Engineer: How does a binder grip a surface made mostly of loops, where polar side chains and exposed backbone surround scattered hydrophobic patches? That is the problem posed by this Knr4/Smi1-like domain-containing protein from Blastopirellula marina.

The target sequence is: MRTSQSVIFFDRQKLVDLHNTVEKFGGLEPIDGENFTPMPESEVEAVEVGLGLRLPDPYRKFLLTFGACSPKEIVVYDPVLRLPSEISTSGKGNLAIFYGDESDVDDAYSIQRRIQVFSGRVPANLIPIADNGGGSQILLGISGEEAGKVYFWDLNNEPFDEEDYMEDYGMARPPEAMFENVYLIAQSFGDFLERLEVIDG

The starting minibinder, 87 residues long, is: MKELRKILNSLREVEGLMIKALRYVKRGRIDAEKAVRFMREHIDNGFSDELIDEMMEFFREALETGDEEEIREYFEELMEEEIEEAE

Folding the sequences together gives this model.
């Protein structure tokens, strides 16, 4: 009986924690219309089938709860390590849009579309889950040492693609070059949400 | 090629951030002074001080008009100038 009570209490606490975290940074709003469009389980599963693996549980729950959305306020995140000053003078990053399901109106907010667009441009074990409003990406690790962690991908310093790299350096692009513009910002998606804050007024 | 691509990507990022900030001002979520502070904190330091000052003066004007298309046109012209300089 203790186990059943623990499961019930744990599930309720997880729901309260998500809503509390979201309210701490001023709330979320839907991309279009007045209502959130949570991703159906079947659409989350379709993403997972395409990736060949399951999404981390905290992120999966976020998609099933909100879908594509944006913060109501201007928010920044306080990363695990301060971003370089050439990226941000405060050392903090910004966030504009969380991706979700495809919509008939605009596929720019679609996880599947964004995975496709950034295929070959971001490390293969990271997927885009959000952007900063200027085209730089927030990535989520889905396998390997990066699994579950959250990263900032700096569009401004995107490494050359393989053809340009060979042309300029006379050698094949090493795998580690794909991480040159990638910065660890959170240890998990839940940790990432906890790091969001409304800008100082 | 590498330098041009980085410059253009940096300009596109500033454009996107300006549009984001302008939309929040238009929604009444923040005032113009908060929007300017947000931009100052997040502009790429790779630009010259002169260009940063020019972009911030432009942004203050765009906040007064509220027109996103002015932002898009401004950055389109900057990017064209960078492409011409690189040729």
């Amino acid at each position: 009986m203790r186990t059943s009570q623990s499961v019930i209490f744990f599930d309720r606490q997880k729901l309260v924690d998500l809503h509390n975290t979201v309210e701490k940074f001023g709330g979320l709003e839907p991309i279009d219309g007045e209502n959130f469009t949570p991703m159906p389980e079947s659409e989350v599963e379709a993403v997972e089938v395409g990736l060949g693996l399951r999404l981390p549980d905290p992120y999966r729950k976020f998609l099933l709860t909100f879908g594509a959305c944006s913060p109501k306020e201007i928010v920044v995140y306080d990363p695990v390590l301060r971003l370089p000053s050439e990226i941000s003078t405060s050392g903090k990053g910004n966030l504009a849009i969380f991706y979700g399901d495809e919509s008939d109106v605009d596929d720019a907010y679609s996880i599947q579309r964004r995975i496709q667009v950034f295929s070959g441009r971001v490390p293969a074990n990271l997927i885009p889950i959000a952007d900063n409003g200027g085209g730089s990406q927030i990535l989520l690790g889905i396998s390997g040492e990066e699994a579950g962690k959250v990263y900032f991908w700096d569009l401004n310093n995107e490494p050359f693609d393989e053809e340009d790299y060979m042309e300029d350096y006379g050698m094949a692009r090493p795998p580690e070059a794909m991480f040159e513009n990638v910065y660890l910002i959170a240890q998990s998606f839940g940790d990432f949400l906890e790091r969001l804050e409304v800008i100082d007024g | 090629m590498k330098e041009l691509r980085k410059i253009l990507n940096s300009l596109r990022e500033v454009e996107g951030l300006m549009i984001k900030a302008l939309r929040y001002v238009k929604r009444g979520r923040i005032d113009a002074e908060k929007a300017v502070r947000f931009m100052r904190e997040h502009i790429d330091n790779g630009f010259s001080d002169e260009l940063i000052d020019e972009m911030m003066e432009f942004f203050r004007e765009a906040l007064e008009t509220g027109d996103e298309e002015e932002i898009r046109e401004y950055f389109e012209e900057l990017m064209e100038e960078e492409i011409e300089e690189a040729e």

Analyst: Polar groups give up water when buried, so they generally need well-placed hydrogen-bond partners. This binder approaches them with its first two helices and the adjoining loops. All structures and binding outcomes here are computed estimates, with no measurement behind them.

Engineer: Take E13R, in helix 1. The binder's E13 hydrogen-bonds to the target's N132, S136 and N156 and rests against G134, but lies near the like-charged D154. What does reversing its charge do?

Analyst: Predicted affinity is lower, and the candidate has no reliable placement on the target. Any attraction to D154 probably fails to make up for losing a carboxylate that accepts hydrogen bonds.

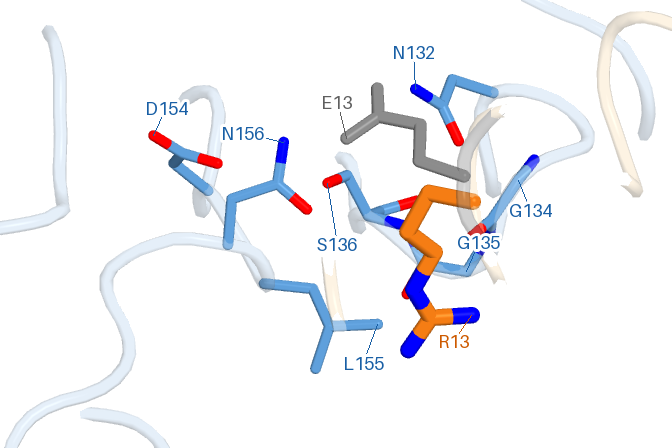
E13R is laid onto the parent's pose near target N132, S136, D154 and N156, with the old side chain gray, the new one orange and target residues blue. These views use one predicted model apiece and draw its polar contacts as dashes; the text counts only contacts that most of the models share.

Engineer: What about Y24F? Further along helix 1, this tyrosine lies against target K72, E73 and I74 and hydrogen-bonds to the backbone of P71 and E73.

Analyst: It is a poorer predicted binder, with uncertain contacts. The mutation removes only the hydroxyl, which suggests that bonding to the target's backbone helps anchor the ring.

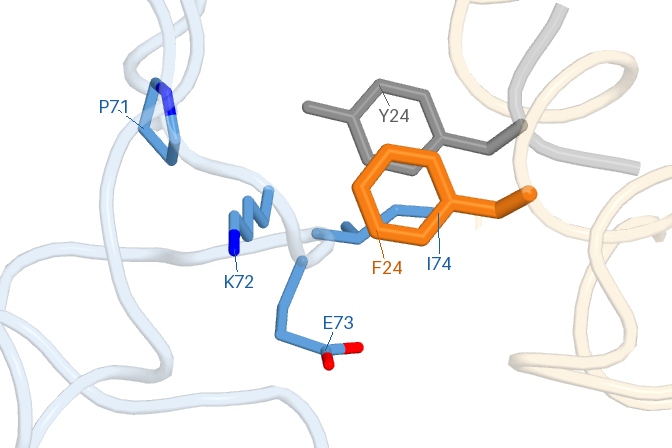
Y24F is shown beside target P71, K72, E73 and I74.

Engineer: The binder's N9 touches target L155 and hydrogen-bonds to its backbone. How does N9V fare?

Analyst: The modelled interaction gets weaker, and no dependable arrangement emerges. Valine's side chain cannot make that bond, and its branched shape suits helices poorly; either could contribute.

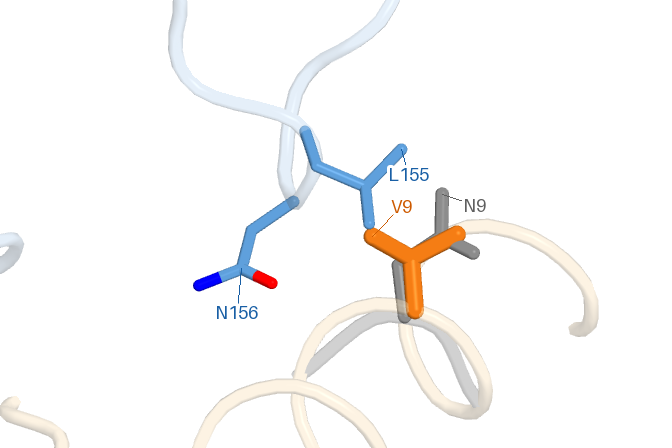
N9V is overlaid on the parent's pose beside target L155 and N156.

Engineer: R27F puts an aromatic ring at the end of helix 1, where arginine forms a salt bridge with target E29. What happens?

Analyst: Predicted affinity is lower. Where the ring would sit is unclear, but leaving E29 without this charged partner is a plausible cost.

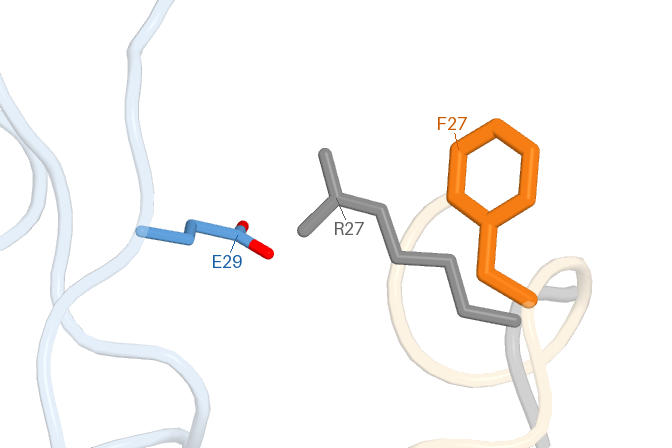
R27F appears with target E29.

Engineer: And S10N? The binder's S10 hydrogen-bonds to target N156 through its own backbone.

Analyst: This candidate is a poorer predicted binder, so the starting design remains the parent. There is no trustworthy geometry to inspect, though a larger side chain might obstruct the helix's approach to N156.

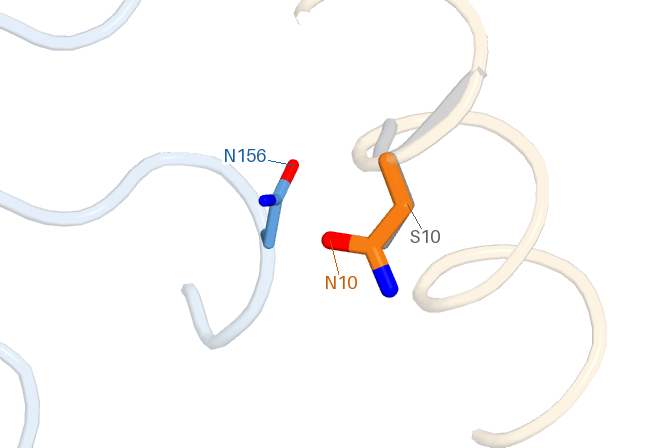
S10N is superimposed on the parent's pose next to target N156.

Engineer: In helix 2, E41 uses its backbone to hydrogen-bond with target T89. What does shortening it with E41D do?

Analyst: The modelled interaction gets much stronger, and this becomes the parent. D41 keeps the backbone pairing, hydrogen-bonds to target S88, T89 and S90, and nestles against S90. Nearby, binder H42 gains hydrogen bonds to target N94 and the K92 backbone, while binder N45 loses its bond to the S85 backbone. The shorter carboxylate seems well placed for this hydroxyl-rich loop.

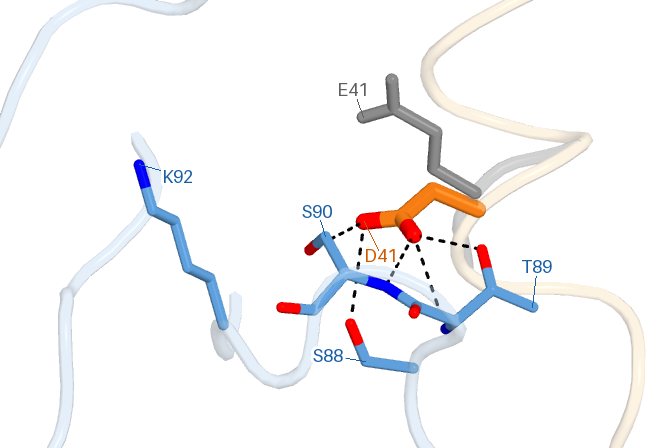
E41D is shown with target S88, T89, S90 and K92.

Engineer: E13D makes the same shortening in helix 1. In this parent, E13 bonds to target N132 and S136 and touches G134. How does that compare?

Analyst: Predicted affinity is far lower, and the binder cannot be placed with confidence. Charge is preserved, so reach probably matters. Taken with E13R, this suggests the site prefers a carboxylate at glutamate's length.

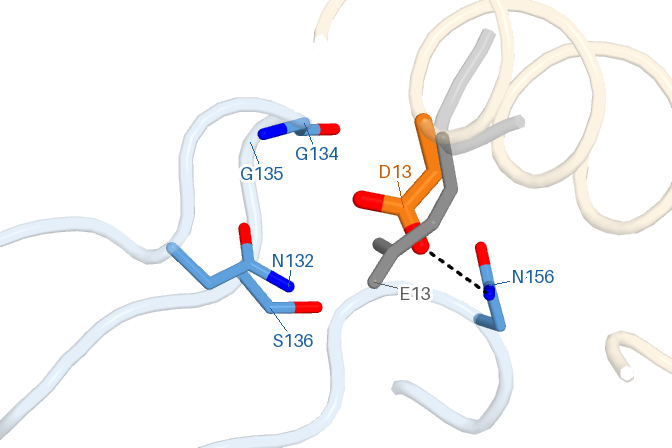
E13D appears among target N132, G134, G135, S136 and N156.

Engineer: Binder S10 now only grazes target N156. What if S10G removes its side chain?

Analyst: That makes a much better predicted binder, and the parent now carries S10G/E41D. The G10 backbone hydrogen-bonds to N156, although binder N45 loses its bond to that residue. Glycine usually costs helix stability, but here it may allow a closer approach, consistent with the setback from the larger asparagine.

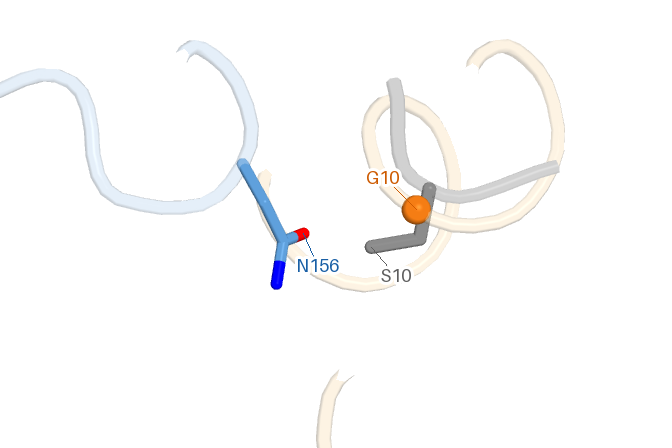
S10G is shown next to target N156.

Engineer: Consider K20H in helix 1. The lysine lies against target I74 and A96 and hydrogen-bonds to the backbone of L95 and N132.

Analyst: Predicted affinity is higher, so K20H joins the parent. H20 keeps the I74 and A96 contacts without those hydrogen bonds. Binder R29 trades a salt bridge with target E73 for packing and backbone bonding at K72, binder N45 regains N156, and Y24 loses its bond to the E73 backbone. A compact ring may suit this hydrophobic patch, though the surrounding shifts could also explain the gain.

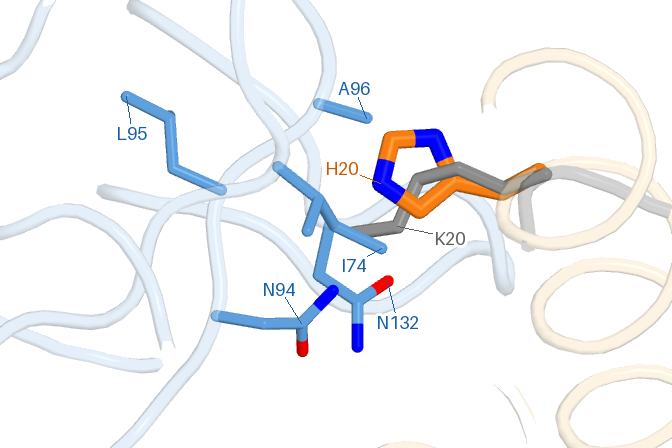
K20H appears with target I74, N94, L95, A96 and N132.

Engineer: What does N9K do, given that the asparagine still touches target L155 and bonds to its backbone?

Analyst: Predicted affinity is about the same, and the parent stays. K9 keeps the packing and swaps the hydrogen bond for a salt bridge with target E158, while approaching the positive R121. Binder K2 also pairs with target D168. These gains and costs may cancel, whereas valine offers no polar replacement.

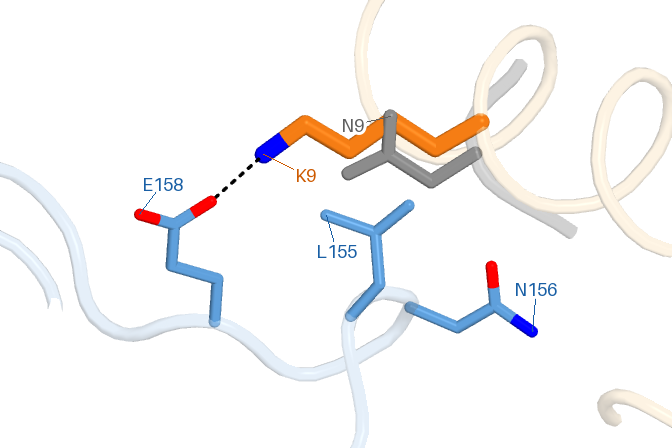
N9K is shown beside target L155, N156 and E158.

Engineer: How about Y24R? The parent's tyrosine bonds to the target's P71 backbone and lies along K72, E73 and I74.

Analyst: The modelled interaction gets weaker. R24 retains the P71 bond and I74 contact but no longer rests on K72 or E73, and binder R29 loses its bond to the K72 backbone. Alongside Y24F, this suggests that both the ring and its hydrogen-bond donor count.

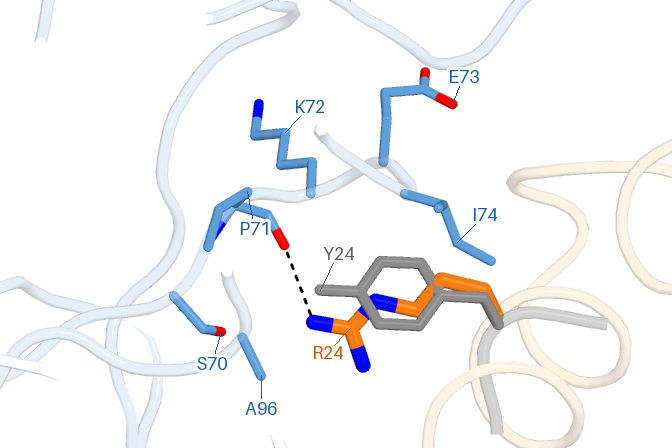
Y24R appears with target P71, K72, E73 and I74.

Engineer: At the start of helix 1, K2 leans on target F160. What comes of K2R?

Analyst: It is a comparable predicted binder and is not kept. R2 still touches F160 and adds a hydrogen bond to target Y169, while binder Y24 loses contact with K72. A bond at the interface's edge may be worth little.

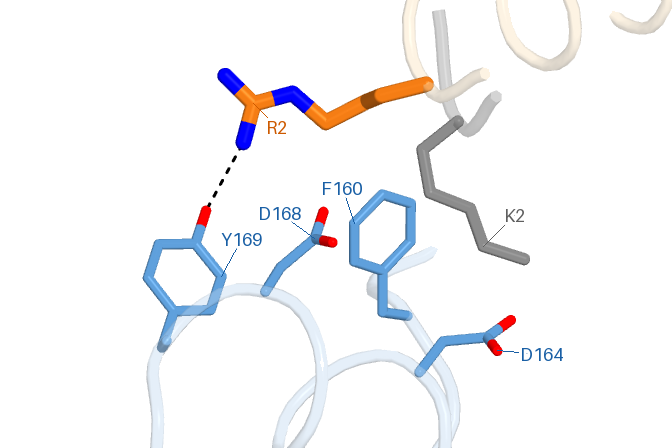
K2R is shown near target F160, D164, D168 and Y169.

Engineer: R40P changes a helix 2 residue that only brushes target T89. What is the result?

Analyst: Predicted affinity is much lower. P40 also scarcely meets T89, but contacts shift elsewhere. Despite some new packing, binder H42 loses its bond to the target's K92 backbone, L17 loses target N132, and D44 loses target E86. Proline lacks a backbone amide hydrogen and probably distorts the helix that positions its neighbors.

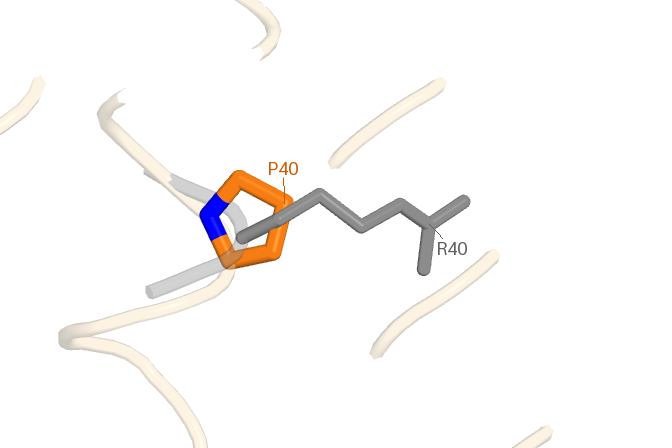
R40P is shown with no target residue near enough to draw.

Engineer: D41E restores the original glutamate. The parent's aspartate hydrogen-bonds to target S88, T89 and S90 and pairs with T89 backbone to backbone. How does the reversal fare?

Analyst: The modelled interaction is essentially unchanged, and D41 stays. E41 keeps the backbone pairing and a bond to S90. Binder R29 and H42 lose their bonds to the K92 backbone but gain contacts with target E73 and G93, respectively. The contacts don't explain why aspartate's large advantage disappears. Perhaps S10G/K20H makes the binder less dependent on it.

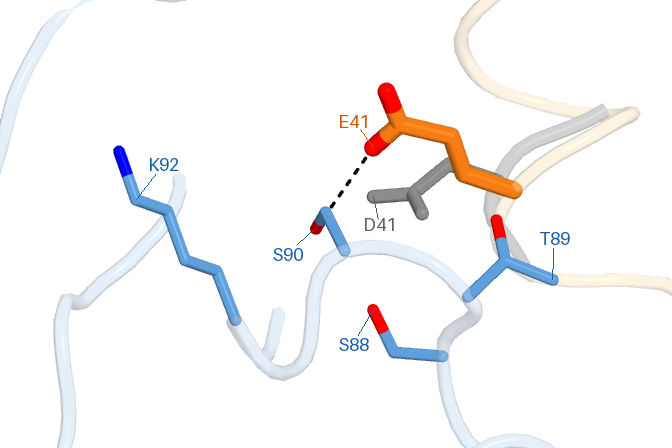
D41E appears beside target S88, T89, S90 and K92.

Engineer: Next door, H42 bonds to the target's K92 backbone and sits against N94. What about H42Y?

Analyst: This candidate is a poorer predicted binder. Y42 touches target V76, K92, G93 and N94 and bonds to S90, but the K92 backbone bond is gone. Binder E13 switches from target S136 to N156, L17 loses N132, and D44 replaces E13 near the acidic D154. The bigger ring may nudge the binder out of position despite its broader local contact.

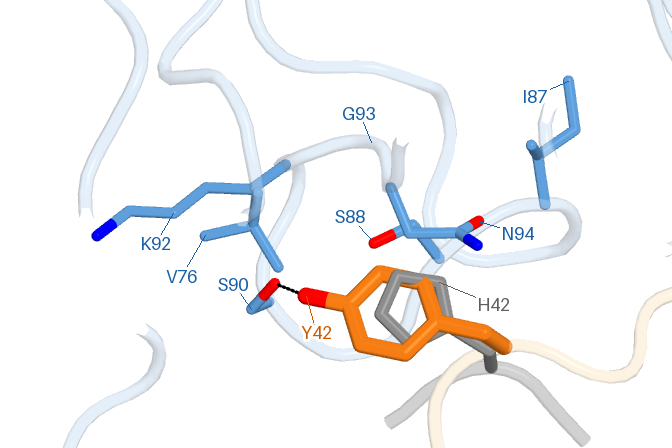
H42Y is shown with target V76, S90, K92, G93 and N94.

Engineer: And K2L, which removes the charge from the binder residue resting on target F160?

Analyst: Predicted affinity holds level, so the parent is retained. Leucine touches F160 too. Since lysine, arginine and leucine fare alike, some hydrocarbon contact is probably enough here.

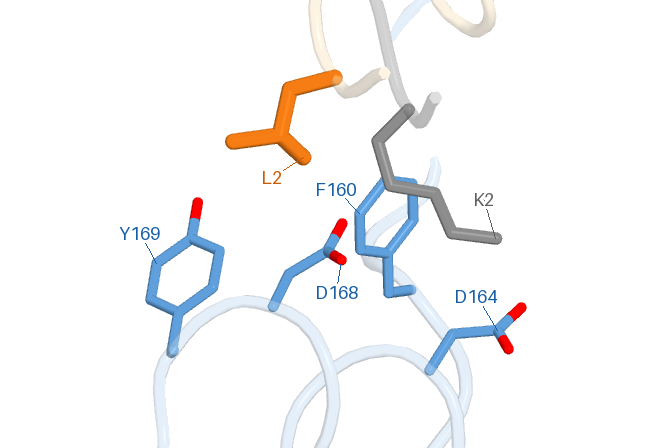
K2L appears near target F160, D164, D168 and Y169.

Engineer: Which design comes out best overall?

Analyst: The one carrying S10G/K20H/E41D, a far better predicted binder than the start, with a confidently modelled interface.

Its sequence is: MKELRKILNGLREVEGLMIHALRYVKRGRIDAEKAVRFMRDHIDNGFSDELIDEMMEFFREALETGDEEEIREYFEELMEEEIEEAE

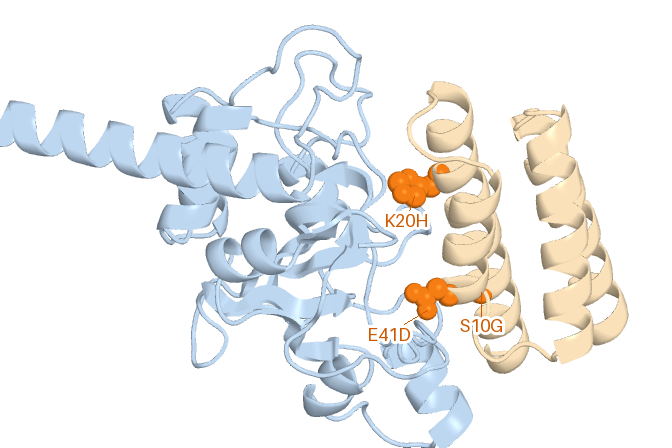
The whole final complex shows the target in pale blue and the binder in pale orange, with orange spheres for side chains that differ from the start.

Engineer: So what does this target want from a binder?

Analyst: Along helix 1, the predictions favor minimal bulk at position 10 beside target N156, glutamate's reach at 13 for N132 and S136, and histidine over lysine at 20 against I74 and A96. They favor tyrosine at 24, supplying both a ring and a donor to the P71 backbone, and arginine at 27 opposite target E29.

On helix 2, they favor an acidic residue at 41 for the target's S88 to S90 loop, with aspartate's advantage depending on the rest of the binder, and histidine at 42 beside K92 and N94. Binder I30 and F38 also cover target I74, though no mutation tests them. Position 2 is tolerant, and position 9 accepts asparagine or lysine.

The changes to avoid are valine at 9, extra bulk at 10 or 42, a shorter or positive side chain at 13, loss of the ring or hydroxyl at 24, loss of the salt bridge at 27, and proline within helix 2, even where it hardly meets the target.